# Minibinder design against a Nudix hydrolase domain-containing protein

Target sequence: MQGDGDGWVFDADGQRYWGRHGAAGLLLTAPLGDDVDGIAVLLQHRAVWSHQGGTWGLPGGARDSHETVEQAAVREAHEEAGIAASDLEVTDSVVTHRASSGWTYTTVIARTAHQITTVANGESAELRWVPSTSVADLPLHPGLALAWPALVDRLQF

Starting binder sequence: QSRLEELIERISEALNEAFRLYPEYDEELEKIQDRIFDALAAMRSLSEEERLRRFREKARSELASMRRYMSEEDFERMFDEVFNQ

In silico complex, binder last:
């Protein structure tokens, strides 16, 4: 049955995680520009007027049981940002969070030749290409904030 | 895998199935889920043996309240699968 990944998983401390088979997100990179050294990454801002405020994160979601983590990340990026799989090249996958329950979040790293124009799938979502050196200055989703130092090291090749 | 972790897994699966079968009670089921796992989080300082005992008791009480939302067949299957292993 398709879509079998939706659901909550809990660890022994009562923490909850979305995705019965774990989750994956896409860290998509591109050159900053034709004449500019450095890289940009694609981030998603969910504009939320709440006590917590809005945060920036990666396109992503629950993995379905029939998918690899790479397939899930690419599928979610297509669904949320309109990014075609043919426009990107997956270069790495790293588990960036592992819960005591065995639940994992995998960050799938991919690159593109240029900063692709995105199509947000929903009016509440904003997608933005952010210089890698500026990512830590944004109000990041806690999972991404914790993982970012290790992730940026992998982007330096 | 500890007995506590096995119980958490069974409860989680039961709740995920209930959300799937009874989307019209999403809000009520979410409150039940929250009460169960917020209680577990509050037991963090206890020994695993004591956490298992108290969590099992709390979960049994909270999941029993789902009877009002589920068919008799679905409830009995769920309750048995969680607590009679």
């Amino acid at each position: 049955m398709q879509g079998d990944g939706d659901g909550w998983v809990f660890d022994a401390d009562g923490q909850r995680y979305w995705g019965r088979h774990g989750a994956a997100g896409l860290l998509l990179t591109a050159p900053l520009g034709d004449d500019v050294d450095g890289i940009a990454v694609l981030l998603q801002h969910r504009a939320v007027w709440s006590h917590q405020g809005g945060t920036w994160g990666l396109p992503g979601g629950a993995r379905d049981s029939h998918e690899t983590v790479e397939q899930a990340a690419v599928r979610e990026a297509h669904e949320e940002a309109g990014i075609a799989a043919s426009d990107l090249e997956v270069t790495d996958s790293v588990v960036t969070h592992r819960a005591s329950s065995g639940w994992t979040y995998t960050t799938v790293i991919a690159r593109t030749a240029h900063q692709i124009t995105t199509v947000a799938n929903g009016e509440s979502a904003e997608l933005r290409w952010v210089p890698s050196t500026s990512v830590a200055d944004l109000p990041l989703h806690p999972g991404l904030a914790l993982a970012w130092p290790a992730l940026v090291d992998r982007l330096q090749f | 895998q500890s007995r506590l972790e096995e119980l958490i897994e069974r409860i989680s699966e039961a709740l995920n199935e209930a959300f799937r079968l009874y989307p019209e009670y999403d809000e009520e089921l979410e409150k039940i889920q929250d009460r169960i796992f917020d209680a577990l989080a509050a037991m963090r300082s206890l020994s695993e043996e004591e956490r298992l005992r108290r969590f099992r008791e709390k979960a049994r009480s909270e999941l029993a309240s789902m009877r009002r939302y589920m068919s008799e067949e679905d409830f009995e299957r769920m309750f048995d699968e969680v607590f009679n292993q």

All structures described here, and every gain, loss or lack of change in affinity, were computed rather than measured.

## 1. Isoleucine in place of Leu40

Leu40, on the binder's second helix, lay against the target's loop residue Ala12 and strand residue Gly14. With isoleucine, predicted affinity was essentially unchanged. The new side chain only grazed those residues, but its similar size and hydrophobicity probably made it tolerable. The starting design remained the baseline.

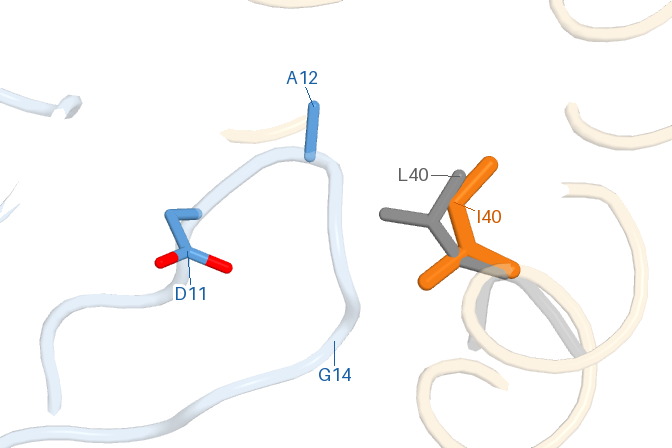
Isoleucine in place of Leu40 near target Asp11, Ala12 and Gly14, with the old side chain gray, the new one orange and the target's residues blue. These views use one predicted model apiece and draw its polar contacts as dashes; the description keeps to bonds found in a majority of the models.

## 2. Aspartate in place of Glu5 and glutamate in place of Ile8

On the binder's first helix, Glu5 brushed the target's Ser100, while Ile8 rested on its Phe10 and Ala12. The paired replacement was expected to reduce affinity, and no reliable bound arrangement emerged. A charge on that nonpolar patch was a plausible cause, though neither replacement was tested alone.

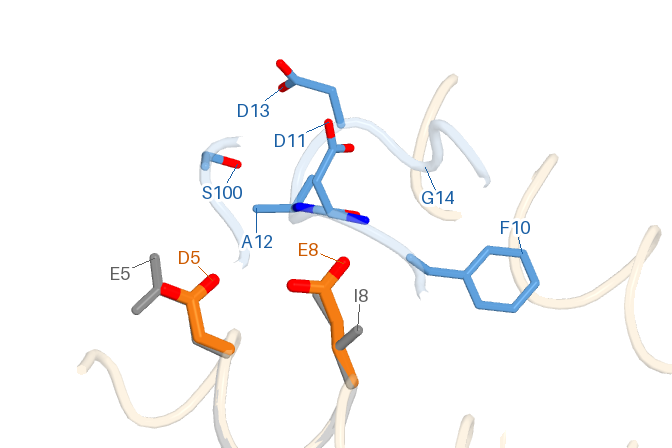
Glu8 and Asp5 overlaid on the baseline pose, near target Phe10, Ala12 and Ser100.

## 3. Tryptophan in place of Ser12

The binder's Ser12, in the first helix, lightly touched target Trp8 and Phe10. Tryptophan was computed to be neutral. Its ring reached the target's Val9, Phe10 and Ser101, yet the added contact brought no evident benefit, and serine stayed.

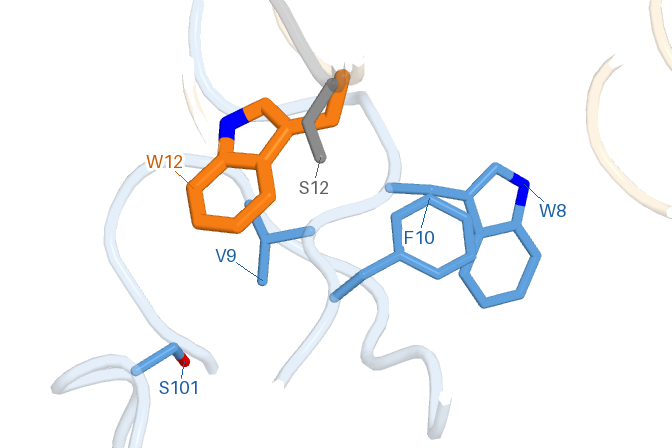
Tryptophan in place of Ser12, with target Trp8, Val9, Phe10 and Ser101.

## 4. Tryptophan in place of Leu40

This design exchanged the leucine over target Ala12 and Gly14 for a large aromatic ring. It was less likely to bind, by the model, and had no dependable pose. Such small target residues probably let the helix approach closely, leaving little room for tryptophan.

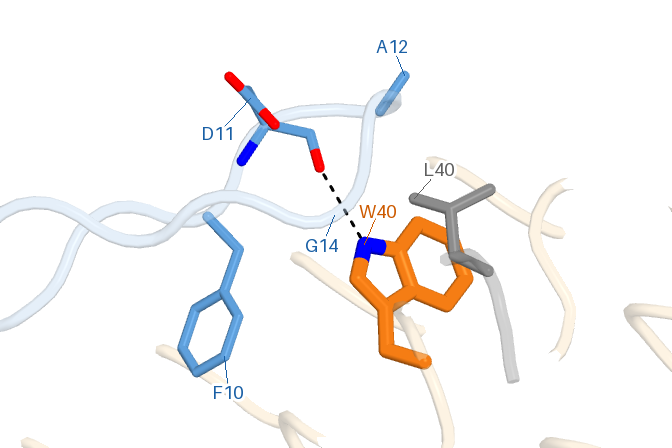
Tryptophan in place of Leu40, with target Phe10, Ala12 and Gly14.

## 5. Arginine in place of Leu40

Here the same leucine, covering target Ala12 and Gly14, gave way to a long, positively charged residue. Predicted affinity fell, and the binder's placement became uncertain. Despite the target's nearby Asp11 and Asp13, the site seemed to prefer a compact hydrocarbon.

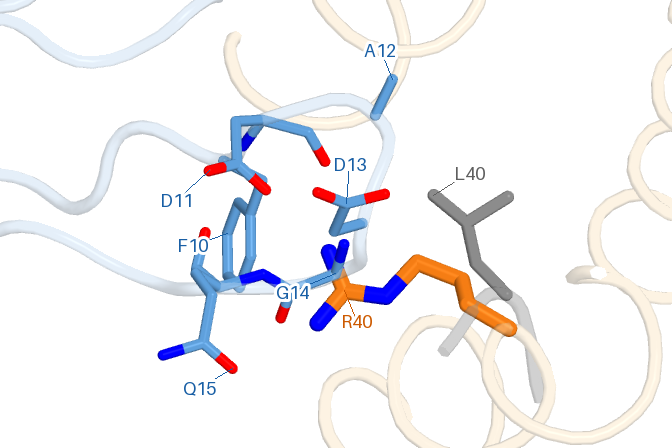
Arg40 overlaid on the baseline pose, beside the target segment from Phe10 to Gln15.

## 6. Phenylalanine in place of Leu15

Leu15, in the binder's first helix, had no consistent contact with the target. Phenylalanine was expected to enhance affinity, and this design became the baseline. The ring made no regular target contact either, so contacts did not explain the gain; better packing within the binder was one possibility.

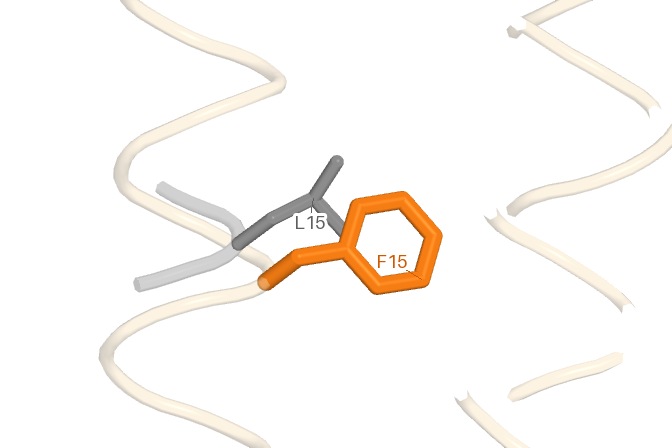
Phenylalanine in place of Leu15, with no target residue close enough to be drawn.

## 7. Leucine in place of Phe37

Phe37, on the binder's second helix, leaned against the target's Phe10. Predicted affinity rose with leucine, which was carried forward. Leu37 touched target Gly14 and Arg16 as well as Phe10. On the first helix, binder Ser12 and Phe15 now settled against target Phe10, and binder Phe19 against target Trp8. The smaller side chain may have let both helices sit closer.

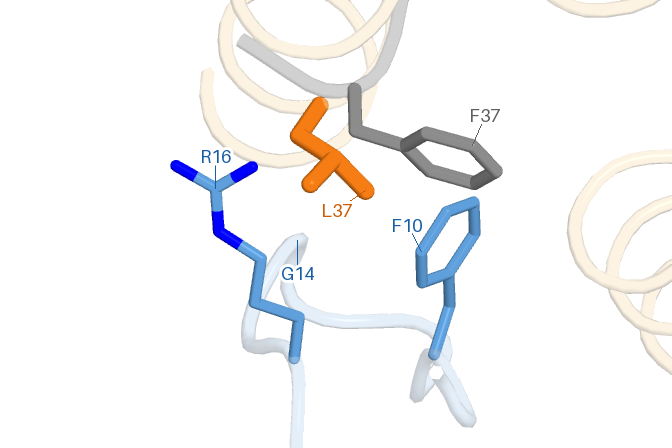
Leucine in place of Phe37, with target Phe10, Gly14 and Arg16.

## 8. Tyrosine in place of Leu37

The binder's new Leu37 spanned target Phe10, Gly14 and Arg16. Tyrosine was computed to be strongly unfavorable, yielding no trustworthy complex. Together with the phenylalanine comparison, this suggested that rings crowded the position and that a buried hydroxyl might cost still more.

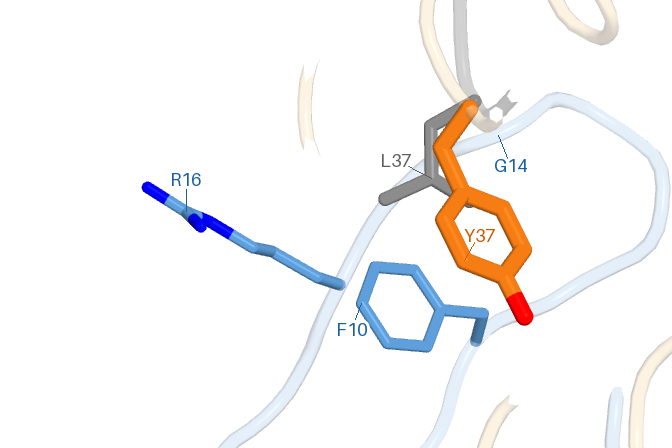
Tyrosine in place of Leu37, with target Phe10, Gly14 and Arg16.

## 9. Phenylalanine in place of Ala41

Ala41, on the binder's second helix, just skimmed target Asp13 and Gly14. The replacement left predicted affinity about level and was not kept. Phe41 lay against target Asp13, and binder Glu13 added packing with target Arg20. A charged loop residue probably offered the ring little hydrophobic reward.

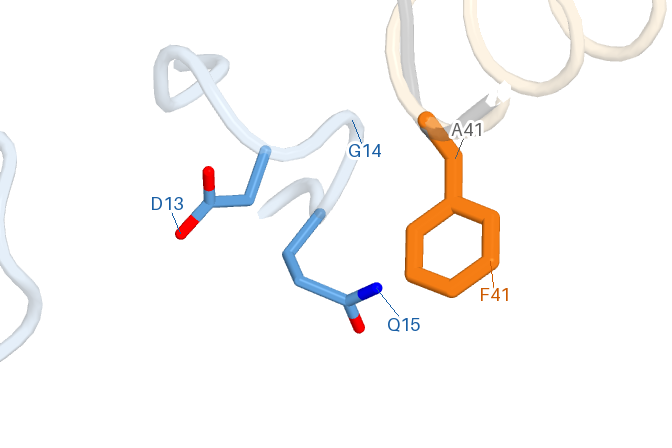
Phenylalanine in place of Ala41, with target Asp13, Gly14 and Gln15.

## 10. Tyrosine in place of Gln33

In the baseline, Gln33 on the binder's second helix touched target Phe10 and hydrogen-bonded to target Arg16. Tyrosine was expected to hurt. It met target Trp8 and Phe10 but gave up the hydrogen bond. Binder Ile11 and Leu40 gained contact with target Phe10, and binder Glu30 formed a salt bridge with target Arg16. However, binder Phe15 lost target Phe10 and Leu40 lost target Gly14, suggesting that the rigid ring shifted the fit.

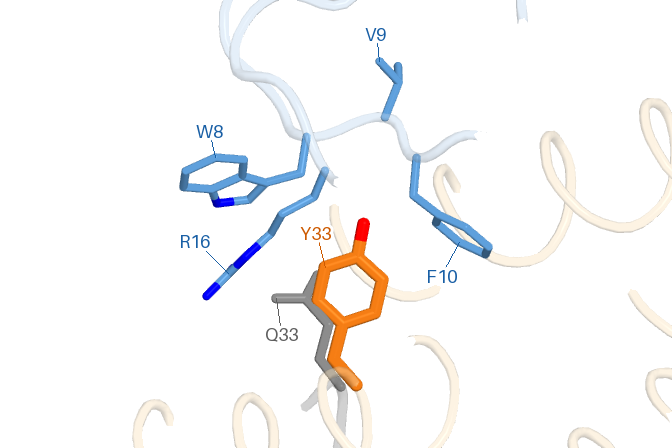
Tyrosine in place of Gln33, with target Trp8, Phe10 and Arg16.

## 11. Tyrosine in place of Leu40

Binder Leu40 still covered target Ala12 and Gly14 in this baseline. With tyrosine, predicted affinity fell sharply and the model found no convincing pose. As with tryptophan and arginine, the side chain was probably too large for this close approach.

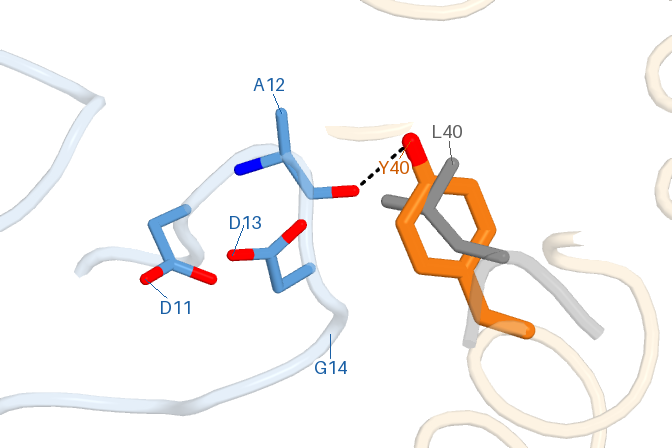
Tyrosine in place of Leu40, beside target Asp11, Ala12, Asp13 and Gly14.

## 12. Glutamate in place of Phe19

Phe19, on the binder's first helix, rested against the target's Trp8. The design with glutamate was about as likely to bind, by the model, and the baseline stood. Glu19 hydrogen-bonded to target Trp8, while binder Gln33 gained packing with target Arg16. The polar interaction may have compensated for the lost ring contact.

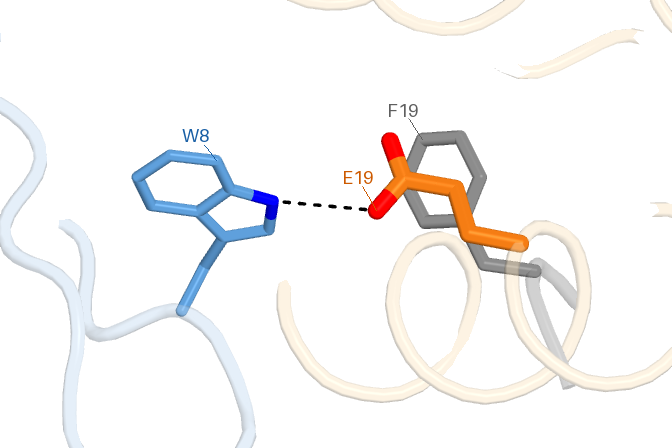
Glutamate in place of Phe19, with target Trp8.

## 13. Valine in place of Leu40

This replacement shortened the binder side chain lying over target Ala12 and Gly14. It was expected to reduce affinity. Val40 retained only Ala12, and binder Phe15 lost target Phe10, although binder Glu30 gained a salt bridge to target Arg16. Valine was probably too short to fill the space, and it also suits helices less well than leucine.

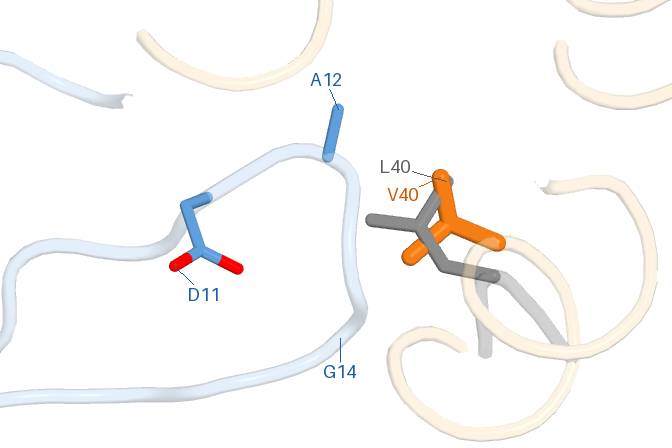
Valine in place of Leu40, with target Asp11, Ala12 and Gly14.

## 14. Tyrosine in place of Arg51

From the binder's third helix, Arg51 hydrogen-bonded to the backbone of target Ala12. The model made the tyrosine design much less likely to bind and could not place it reliably. Tyrosine probably could not reproduce arginine's flexible reach, or its positive charge beside the target's acidic loop.

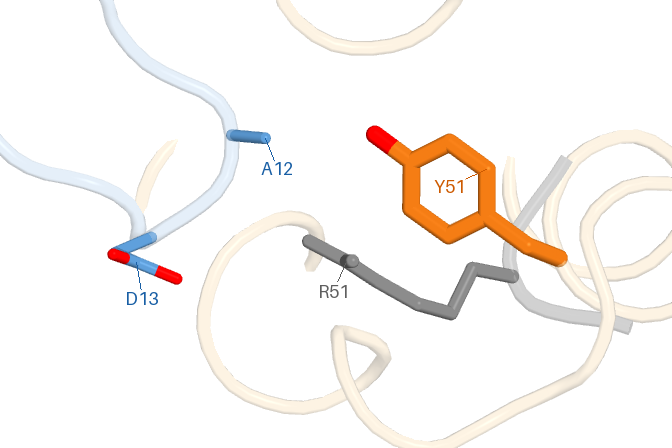
Tyr51 overlaid on the baseline pose, near target Ala12 and Asp13.

## 15. Isoleucine in place of Phe19

The binder's ring against target Trp8 was exchanged here for a branched aliphatic side chain. This was expected to hurt badly, and no credible pose was obtained. Since glutamate had been tolerated, hydrophobicity alone did not seem to be the requirement. Isoleucine may have offered Trp8 neither a ring's broad surface nor a hydrogen bond.

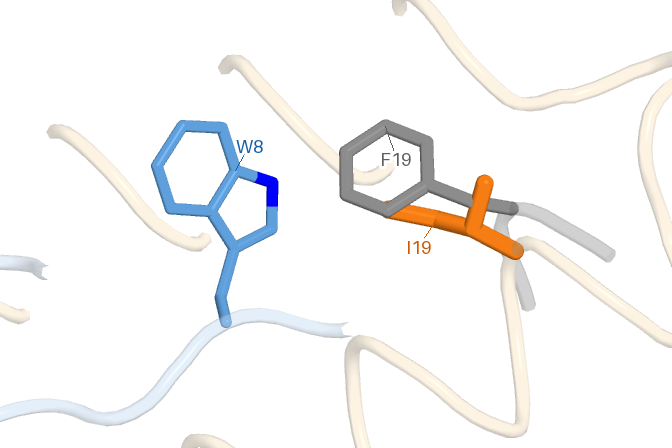
Ile19 overlaid on the baseline pose, near target Trp8.

## 16. Methionine in place of Gln33 and lysine in place of Arg44

Binder Gln33 touched target Phe10 and hydrogen-bonded to target Arg16, while Arg44, in a binder loop, grazed target Asp13. Together the replacements were computed to be favorable, and both were kept. Met33 nestled against target Trp8, Phe10 and Arg16, and Lys44 lay against target Asp13. Binder Glu30 gained packing and a salt bridge with target Arg16, though that bridge had also appeared in poorer designs. Flexible methionine may have fitted where tyrosine had not, but neither replacement could be credited separately.

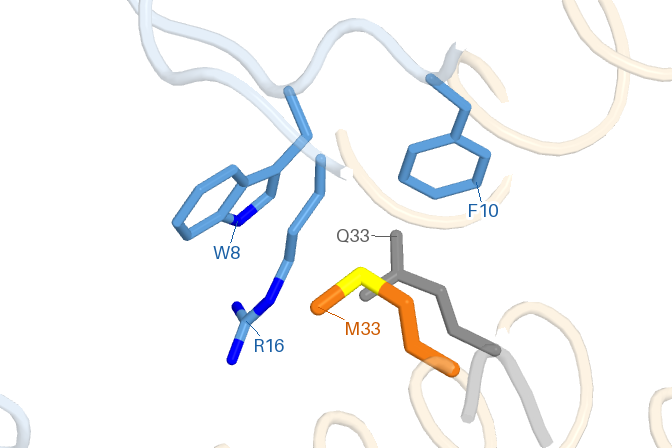
Methionine in place of Gln33, with target Trp8, Phe10 and Arg16.

## The resulting binder

Design 16 was the best overall, carrying Phe15, Met33, Leu37 and Lys44. Its predicted affinity was far above that of the starting design, and its interface was modelled with confidence.

Final binder sequence: QSRLEELIERISEAFNEAFRLYPEYDEELEKIMDRILDALAAMKSLSEEERLRRFREKARSELASMRRYMSEEDFERMFDEVFNQ

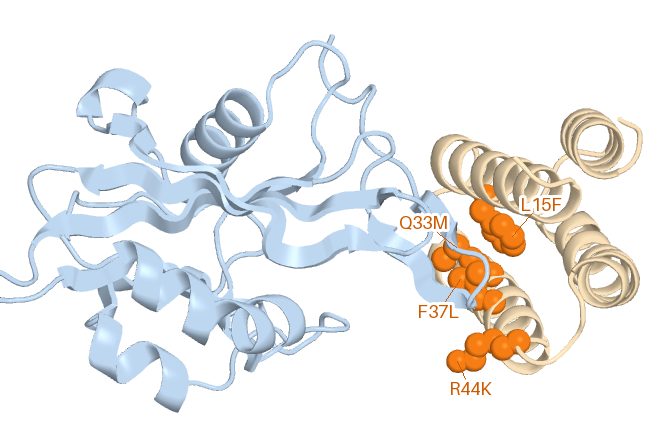
The whole final complex, with the target pale blue, the binder pale orange and the side chains that differ from the start as orange spheres.

## What the target wants from a binder

The predictions favored a close, largely nonpolar fit around the target's Trp8, Phe10, Ala12 and Gly14. In the binder, that meant leucine at 37, leucine or isoleucine at 40, and phenylalanine at 15, with Ile8 retained. Met33 was favored in combination with Lys44. At binder position 19, either phenylalanine or a hydrogen-bonding glutamate suited target Trp8.

Polar contacts framed this patch. Binder Arg51 held the backbone of target Ala12, and losing it to tyrosine was predicted to be very costly. Binder Glu30 and Asp34 paired with target Arg16, binder Glu13 paired with target Arg20, and binder Asn16 bonded to the backbone of target Trp8, although none of those four was varied.

The predictions argued against aromatic rings at binder positions 37 and 40, arginine or valine at 40, tyrosine at 33, isoleucine at 19, and the combination of Asp5 with Glu8. Extra bulk at 12 or 41 added contact without a predicted gain.